A phenylalanine, set on a helix beside a loop of largely polar residues, was the most distinctive feature of this site on a bacterial endonuclease of the thermonuclease family.

Target sequence: MKISKKQIKLLIALLKDPRKFLIALFLFTFAYILNYDSGSYINAKVSRVVDGDTIEAKFEDEELKIRLFGIDAPESDQAYGKMAAQFLNAIVLNKEVVLNVKDEDKYGRILAIVYLNDKDINQVMVKNGFAWAYEHYSDLYVNEQNYAKENKKGLWVDENPIEPYKWRKQIRLK

Starting minibinder, 73 residues: SDSDDPRRIAFDWAKDERLEIIAEVRRVTNSDEGGTLGGRRRKRRRLDSLASELELVTSLYLKFRDPVDALDQ

The predicted pose of the binder on its target:
């Protein structure tokens, strides 16, 4: 949240008046409480797992389509793609999750880190070899990918797995 | 080769992850960080988070253990 110089000057002026000071304190405290929990975090109930990096979740009677930020799971027709989706489904389906919203893509999907009981589920997918770290956005899960490779977790049982991006290119979006 | 039962997959993961979380609790418990108030607060927050993760993983382990036991018949 950006606070303008005008907002700061208004706050200072209100503090000089005892009655306006109490009102300003209440409004500031109330706004802080409202924004503190509603910043980049929302609560939703997972209604469907579409694939290994895409879920649907219900927030305030609306269905949100959510892309797991920072990861890229194998495609449904790619080796380990079905298993990635099945693993994610077993863990999150019908669960209340906390979404740390990072962005919205051009298709209207919310890009988020998904937390279940404080556990980063995006991290779980990469660390267990059900998704690649997608470094385009950040280095967030590179260490977890290295762990999965070293321990031959999931898709890393294959010495030369094909990146989902390269798989999509080979199929030409068929 | 081919039983892609998501309950079996989740059970196997939860079994290993539970052990990992317990080990991390021991490492954090034994850390030297508790000498200051700030250090004690960070240690407490970390342990609370690990307890929350452990609750999830234990519930999944127990939830899927019974179907796995039933499948062993």
């Amino acid at each position: 949240m950006k606070i303008s110089k005008k907002q700061i000057k208004l706050l200072i002026a209100l503090l000089k008046d005892p009655r306006k000071f109490l009102i300003a304190l209440f409004l500031f405290t109330f706004a802080y409480i409202l924004n503190y929990d509603s910043g980049s975090y929302i609560n939703a109930k997972v209604s469907r797992v579409v694939d290994g990096d895409t879920i649907e979740a219900k927030f305030e009677d609306e269905e949100l389509k959510i892309r797991l930020f920072g990861i890229d799971a194998p495609e449904s027709d790619q080796a380990y793609g079905k298993m990635a989706a099945q693993f994610l489904n077993a863990i999150v389906l019908n669960k209340e999750v906390v979404l740390n919203v990072k962005d919205e893509d051009k298709y209207g999907r919310i890009l988020a880190i998904v937390y279940l009981n404080d556990k980063d589920i995006n991290q779980v997918m990469v660390k267990n070899g059900f998704a690649w770290a997608y470094e385009h956005y950040s280095d967030l899960y590179v260490n977890e990918q290295n762990y999965a490779k070293e321990n031959k977790k999931g898709l890393w049982v294959d010495e030369n797995p094909i990146e989902p991006y390269k798989w999509r290119k080979q199929i030409r979006l068929k | 080769s081919d039983s892609d039962d998501p309950r079996r997959i989740a059970f196997d993961w939860a079994k290993d992850e539970r052990l990992e979380i317990i080990a991390e609790v021991r490492r954090v418990t034994n850390s030297d960080e508790g000498g200051t108030l700030g250090g004690r607060r960070r240690k407490r927050r970390r342990l609370d988070s690990l307890a929350s993760e452990l609750e999830l993983v234990t519930s999944l382990y127990l939830k899927f253990r019974d179907p796995v036991d039933a499948l062993d018949q």

All structures and effects on binding were computed rather than measured. Each mutant was built from the best design so far, the baseline, and compared with it.

## E53N

Taken alone, E53N in the binder's second helix was predicted to weaken binding. It replaced an acid with a shorter, neutral amide, but neither design could be placed reliably on the target, so the cause remained unclear.

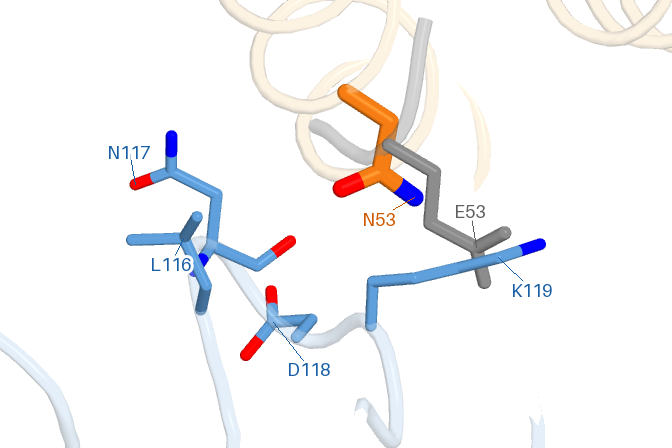
E53N near target Leu116, Asn117, Asp118 and Lys119, with the old side chain gray, the new one orange and target residues blue. The close-ups each come from a single predicted structure, whose polar contacts are dashed; only those that persist from model to model count as bonds in the text.

## W13A

The computed effect of W13A, in the first helix, was to reduce binding. Removing the indole may have cost useful nonpolar surface, although both binding modes were too uncertain to show this.

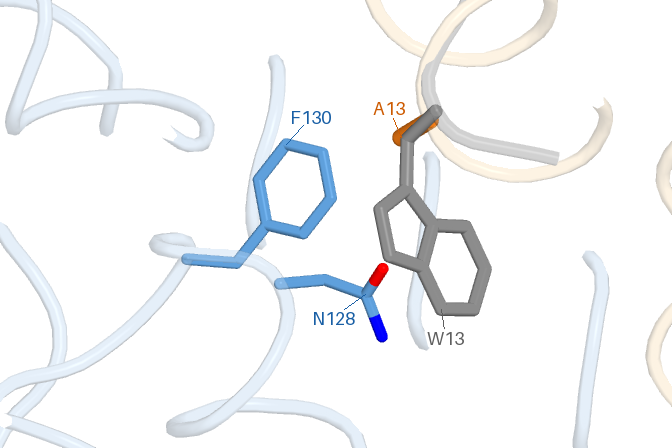
W13A near target Asn128 and Phe130, with the old binder laid onto the new pose.

## E53Q

Engineered into the baseline, E53Q greatly tightened predicted binding. The binder now adopted a defined position, with Gln53 making a backbone-to-backbone hydrogen bond to target Asn117, lying against Asp118 and Lys119, and hydrogen bonding to that lysine. Glutamine plausibly avoided repulsion from Asp118 while keeping the reach that asparagine lacked. This mutant became the baseline.

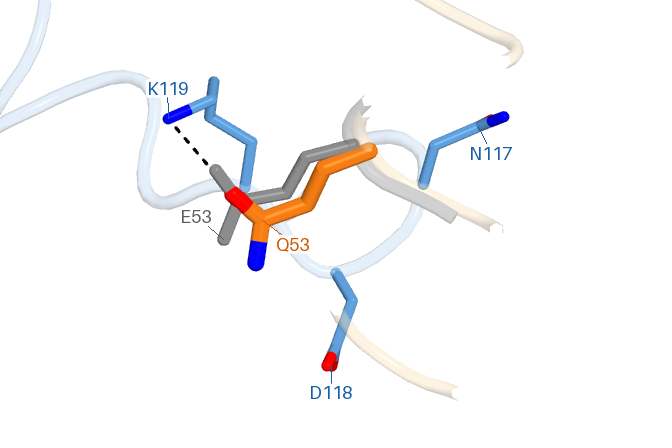
E53Q with target Asn117, Asp118 and Lys119.

## A10L

Applied to the first helix, A10L was predicted to benefit binding. Alanine had only grazed target Phe87 and Ala90, whereas leucine nestled against both and against Ile91, probably filling this hydrophobic patch better. Binder Trp13 gave up its contacts with Phe87 and Ile91. The change was kept.

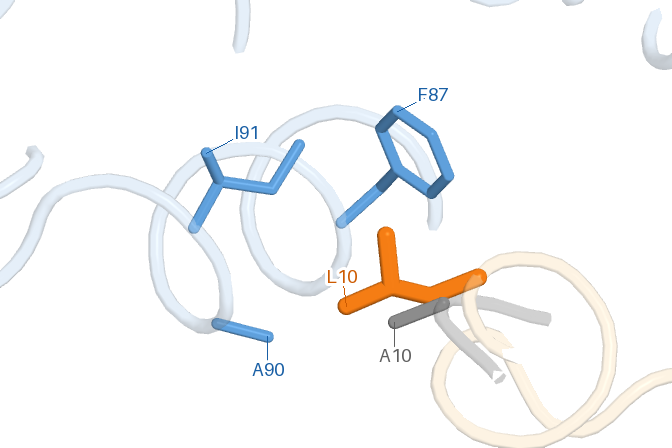
A10L with target Phe87, Ala90 and Ile91.

## D2E

On its own, D2E appeared neutral in the model. Neither acid, at the start of the first helix, made lasting contact with the target, and Asp2 stayed.

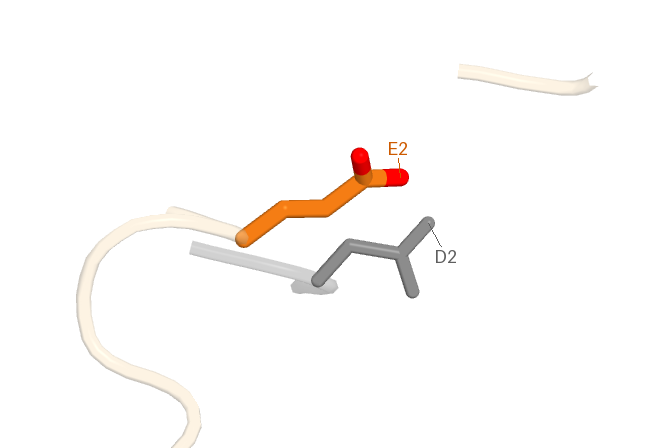
D2E, with no target residue close enough to draw.

## L60F

With L60F in the second helix, the binder was expected to underperform the baseline. Both side chains rested on target Ile91, so the contacts offered no explanation; the rigid ring may have fitted less well.

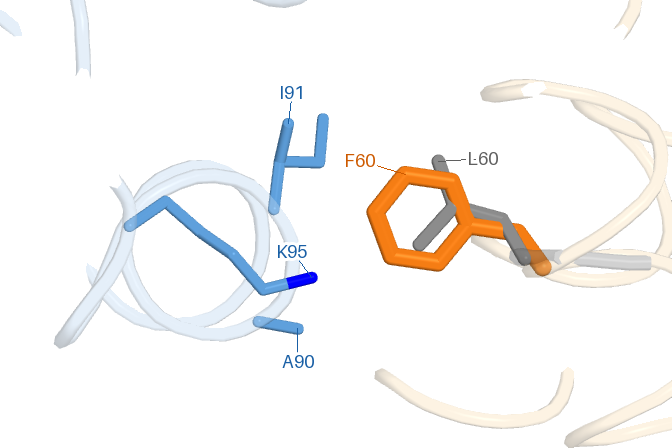
L60F with target Ala90, Ile91 and Lys95.

## L10T

The L10T mutant was predicted to bind far less tightly than the baseline. Small, polar threonine merely brushed target Phe87 and Ala90 and no longer reached Ile91. Binder Trp13 returned to Phe87 and Ile91, and binder Ser49 met target Asp118. Meanwhile, binder Ser52 and Gln53 lost hydrogen bonds to the backbone of target Asn117, and Gln53 left Asp118. Leucine thus seemed to help seat both helices.

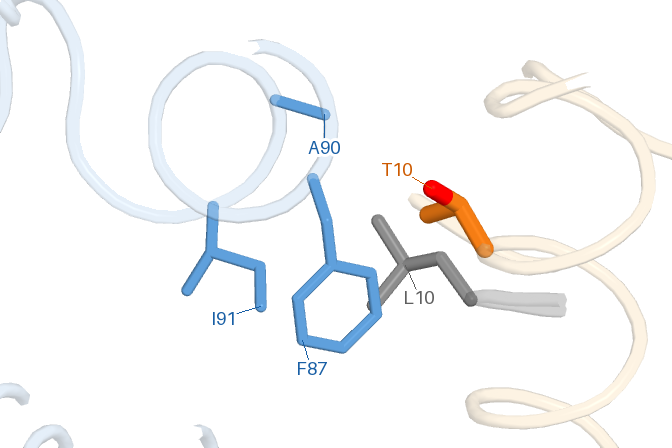
L10T with target Phe87, Ala90 and Ile91.

## E55K

What E55K did to modelled binding was to reduce it sharply. This second-helix position only skimmed target Asn117 before and after. Charge reversal may have been unfavorable near a lysine-rich target, but direct contacts did not account for the loss.

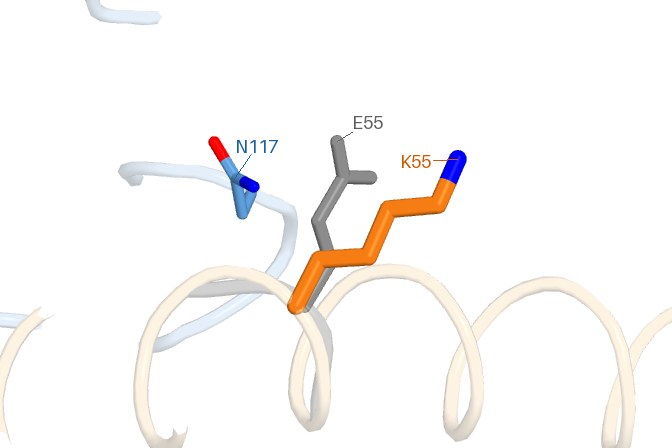
E55K with target Asn117.

## D4N

Introduced into the first helix, D4N preserved predicted binding. Aspartate had glanced off target Met83, and asparagine added similarly faint contacts with Tyr80 and Val157, apparently too light to matter. The baseline stood.

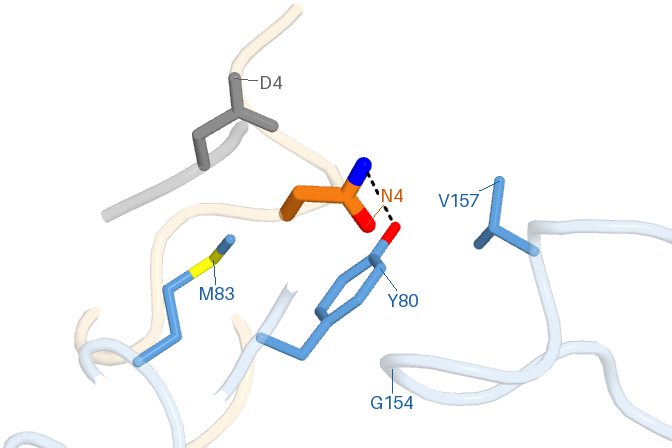
D4N with target Tyr80, Met83, Gly154 and Val157.

## E55F

In this binder, E55F was predicted to be detrimental. The ring gained nothing beyond the same marginal contact with target Asn117. Since removing the negative charge cost less than reversing it, a longer-range electrostatic role for binder Glu55 seemed plausible.

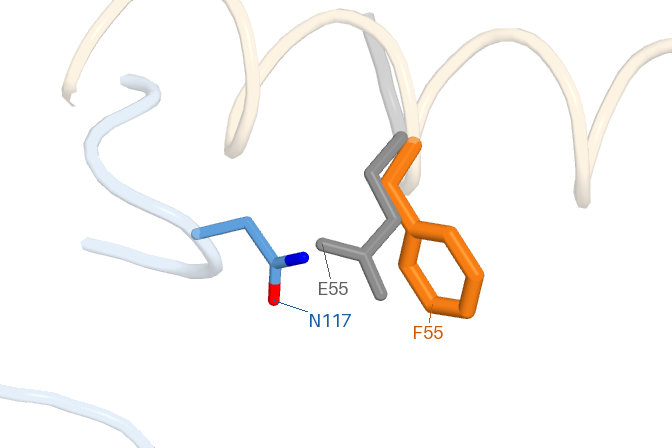
E55F with target Asn117.

## P6V

By itself, P6V appeared to favor binding in the model. Proline, early in the first helix, had lain against target Gln86 and Phe87. Valine kept both and added Met83, which binder Asp2 now also contacted. The branched side chain probably covered this largely nonpolar surface more fully, and it was carried forward.

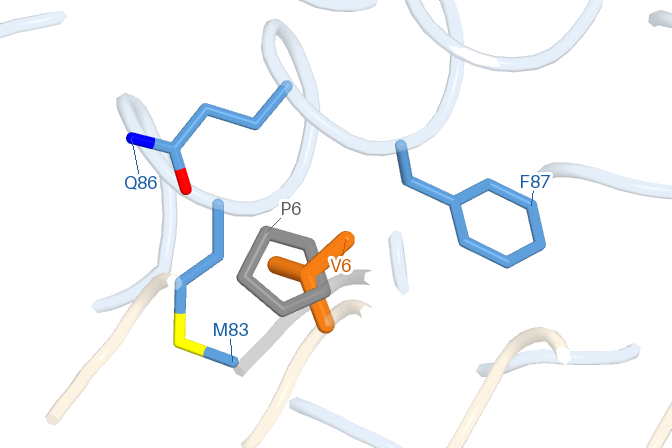
P6V with target Met83, Gln86 and Phe87.

## L56A

With L56A in place, predicted binding fell far below the baseline. From the second helix, leucine had pressed against target Leu116 and Asn117; alanine scarcely reached Asn117. Binder Val6 lost target Phe87, binder Glu17 lost its packing against Lys119, and the backbone of binder Ser52 lost its hydrogen bond to Asn117. New contacts from binder Leu10 to Ala90, and from Trp13 to Phe87 and Ile91, suggested a binder that had shifted without its anchor.

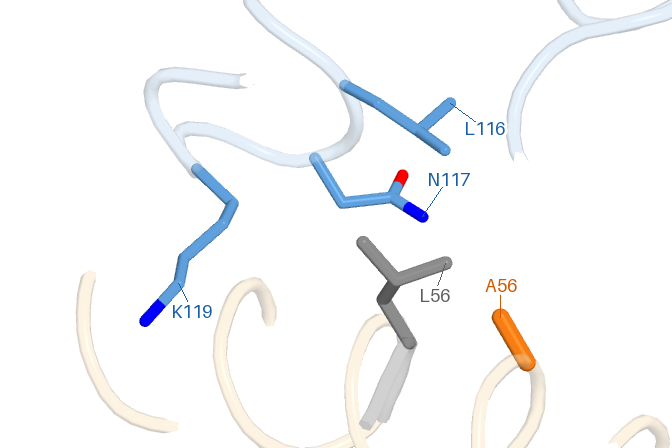
L56A with target Leu116, Asn117 and Lys119.

## L10E

Taken alone, L10E was expected to make binding much weaker. Leucine had covered target Phe87 and Ile91, whereas the mutant had no dependable binding mode. As with threonine, polarity seemed ill suited here, and burying a carboxylate is especially costly.

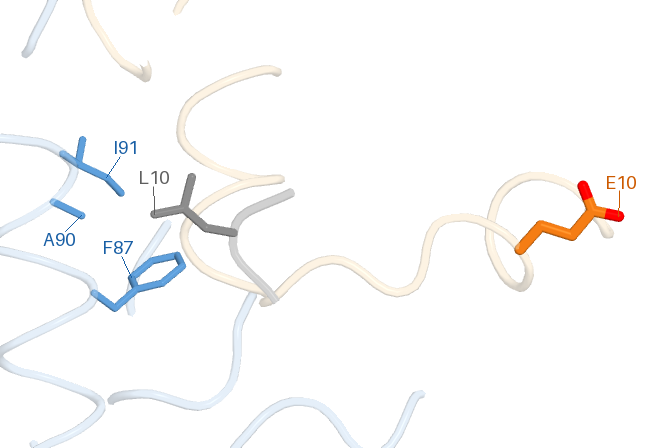
L10E laid onto the earlier design's pose, with target Phe87, Ala90 and Ile91.

## D2E revisited

On the newer baseline, D2E did essentially nothing to computed binding. Binder Asp2 now lay against target Met83, and glutamate simply reproduced that contact with the same charge. It was not adopted.

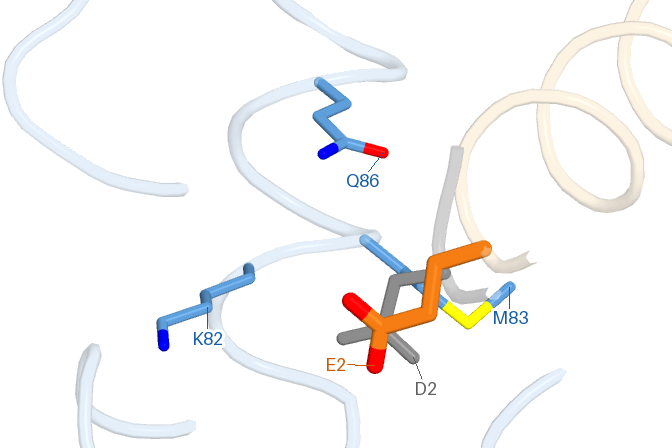
D2E with target Lys82, Met83 and Gln86.

## V25L

Engineered into the first helix, V25L left predicted binding about the same. Neither side chain engaged the target consistently, and valine was retained.

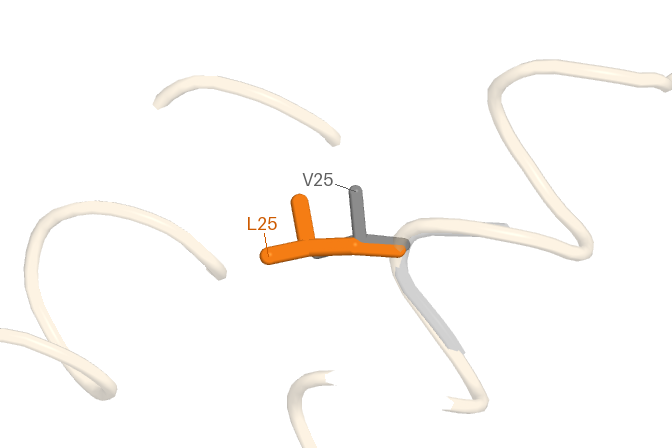
V25L, with no target residue close enough to draw.

## Q53R

Applied to the baseline, Q53R was predicted to be severely detrimental. Glutamine had joined backbones with target Asn117 and fitted against Asp118 and Lys119; with arginine, no reliable complex emerged. Its bulk, or its charge beside Lys119, may have interfered. Of the four residues tried here, only glutamine combined neutrality with intermediate length.

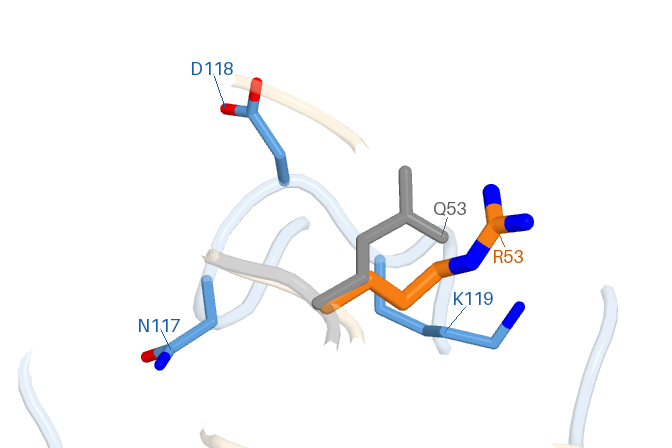
Q53R laid onto the earlier design's pose, with target Asn117, Asp118 and Lys119.

## S52I

On its own, S52I in the second helix appeared to disfavor modelled binding. Isoleucine kept serine's packing and main-chain hydrogen bond to target Asn117, and added contact with Asp118. Lacking a hydroxyl, however, it lost the side-chain hydrogen bond to the Asn117 backbone, which probably outweighed the gain.

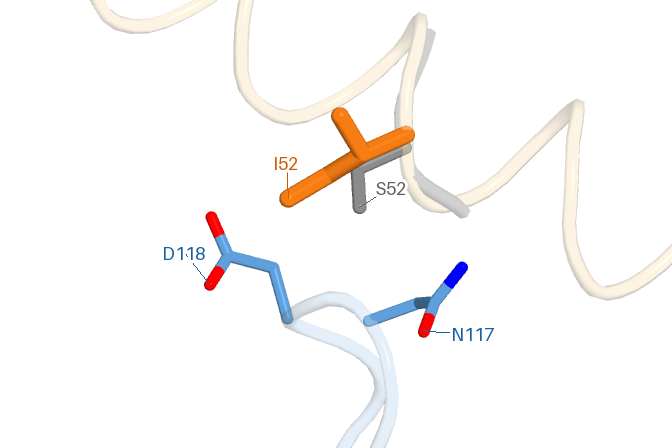
S52I with target Asn117 and Asp118.

## D5E

With D5E in the first helix, the binder was predicted to match the baseline. The longer acid turned a passing touch with target Met83 into closer packing, without evident benefit, and was not kept.

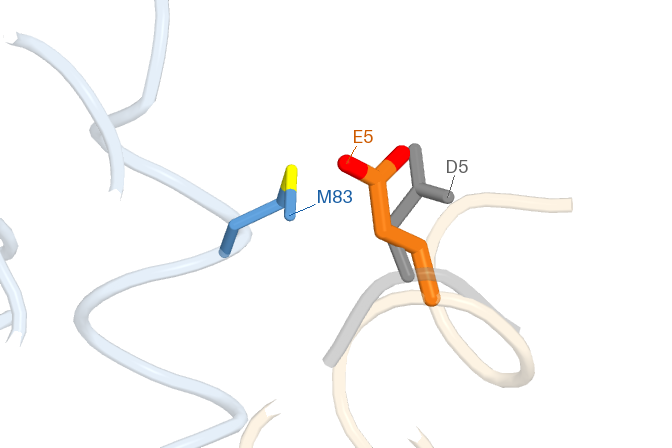
D5E with target Met83.

## The resulting interface

The best design combined P6V+A10L+E53Q and was predicted to bind far better than the starting minibinder.

Final sequence: SDSDDVRRILFDWAKDERLEIIAEVRRVTNSDEGGTLGGRRRKRRRLDSLASQLELVTSLYLKFRDPVDALDQ

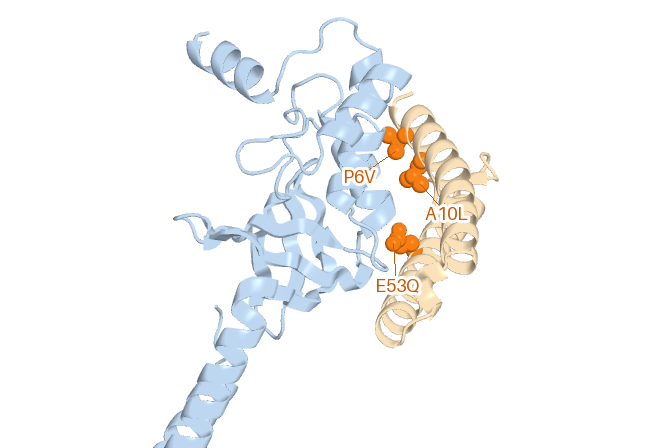
The final complex, with the target pale blue, the binder pale orange and the side chains changed by P6V+A10L+E53Q as orange spheres.

The predictions favored a binder that met two neighboring surfaces with different chemistry. Around target Phe87, they called for aliphatic side chains: binder Val6 against Met83, Gln86 and Phe87, and binder Leu10 against Phe87 and Ile91. Binder Ile9, which was never varied, touched Phe87 and Phe130, while position 60 met Ile91 better as leucine than as phenylalanine.

Along the target loop from Leu116 to Lys119, they favored precise hydrogen bonding backed by packing: neutral glutamine at binder position 53, a small hydroxyl at 52 and leucine at 56. Nearby, binder Trp13 lay against target Lys119, Val124 and Asn128, and binder Glu17 formed salt bridges with Lys119 and Lys127.

The changes to avoid, by these predictions, were polarity at binder position 10, a charged or shorter side chain at 53, truncation of Leu56 or, less certainly, Trp13, and loss of the Ser52 hydroxyl or the Glu55 charge. Conservative changes at positions 2, 4, 5 and 25 offered no predicted gain, even where they added contact.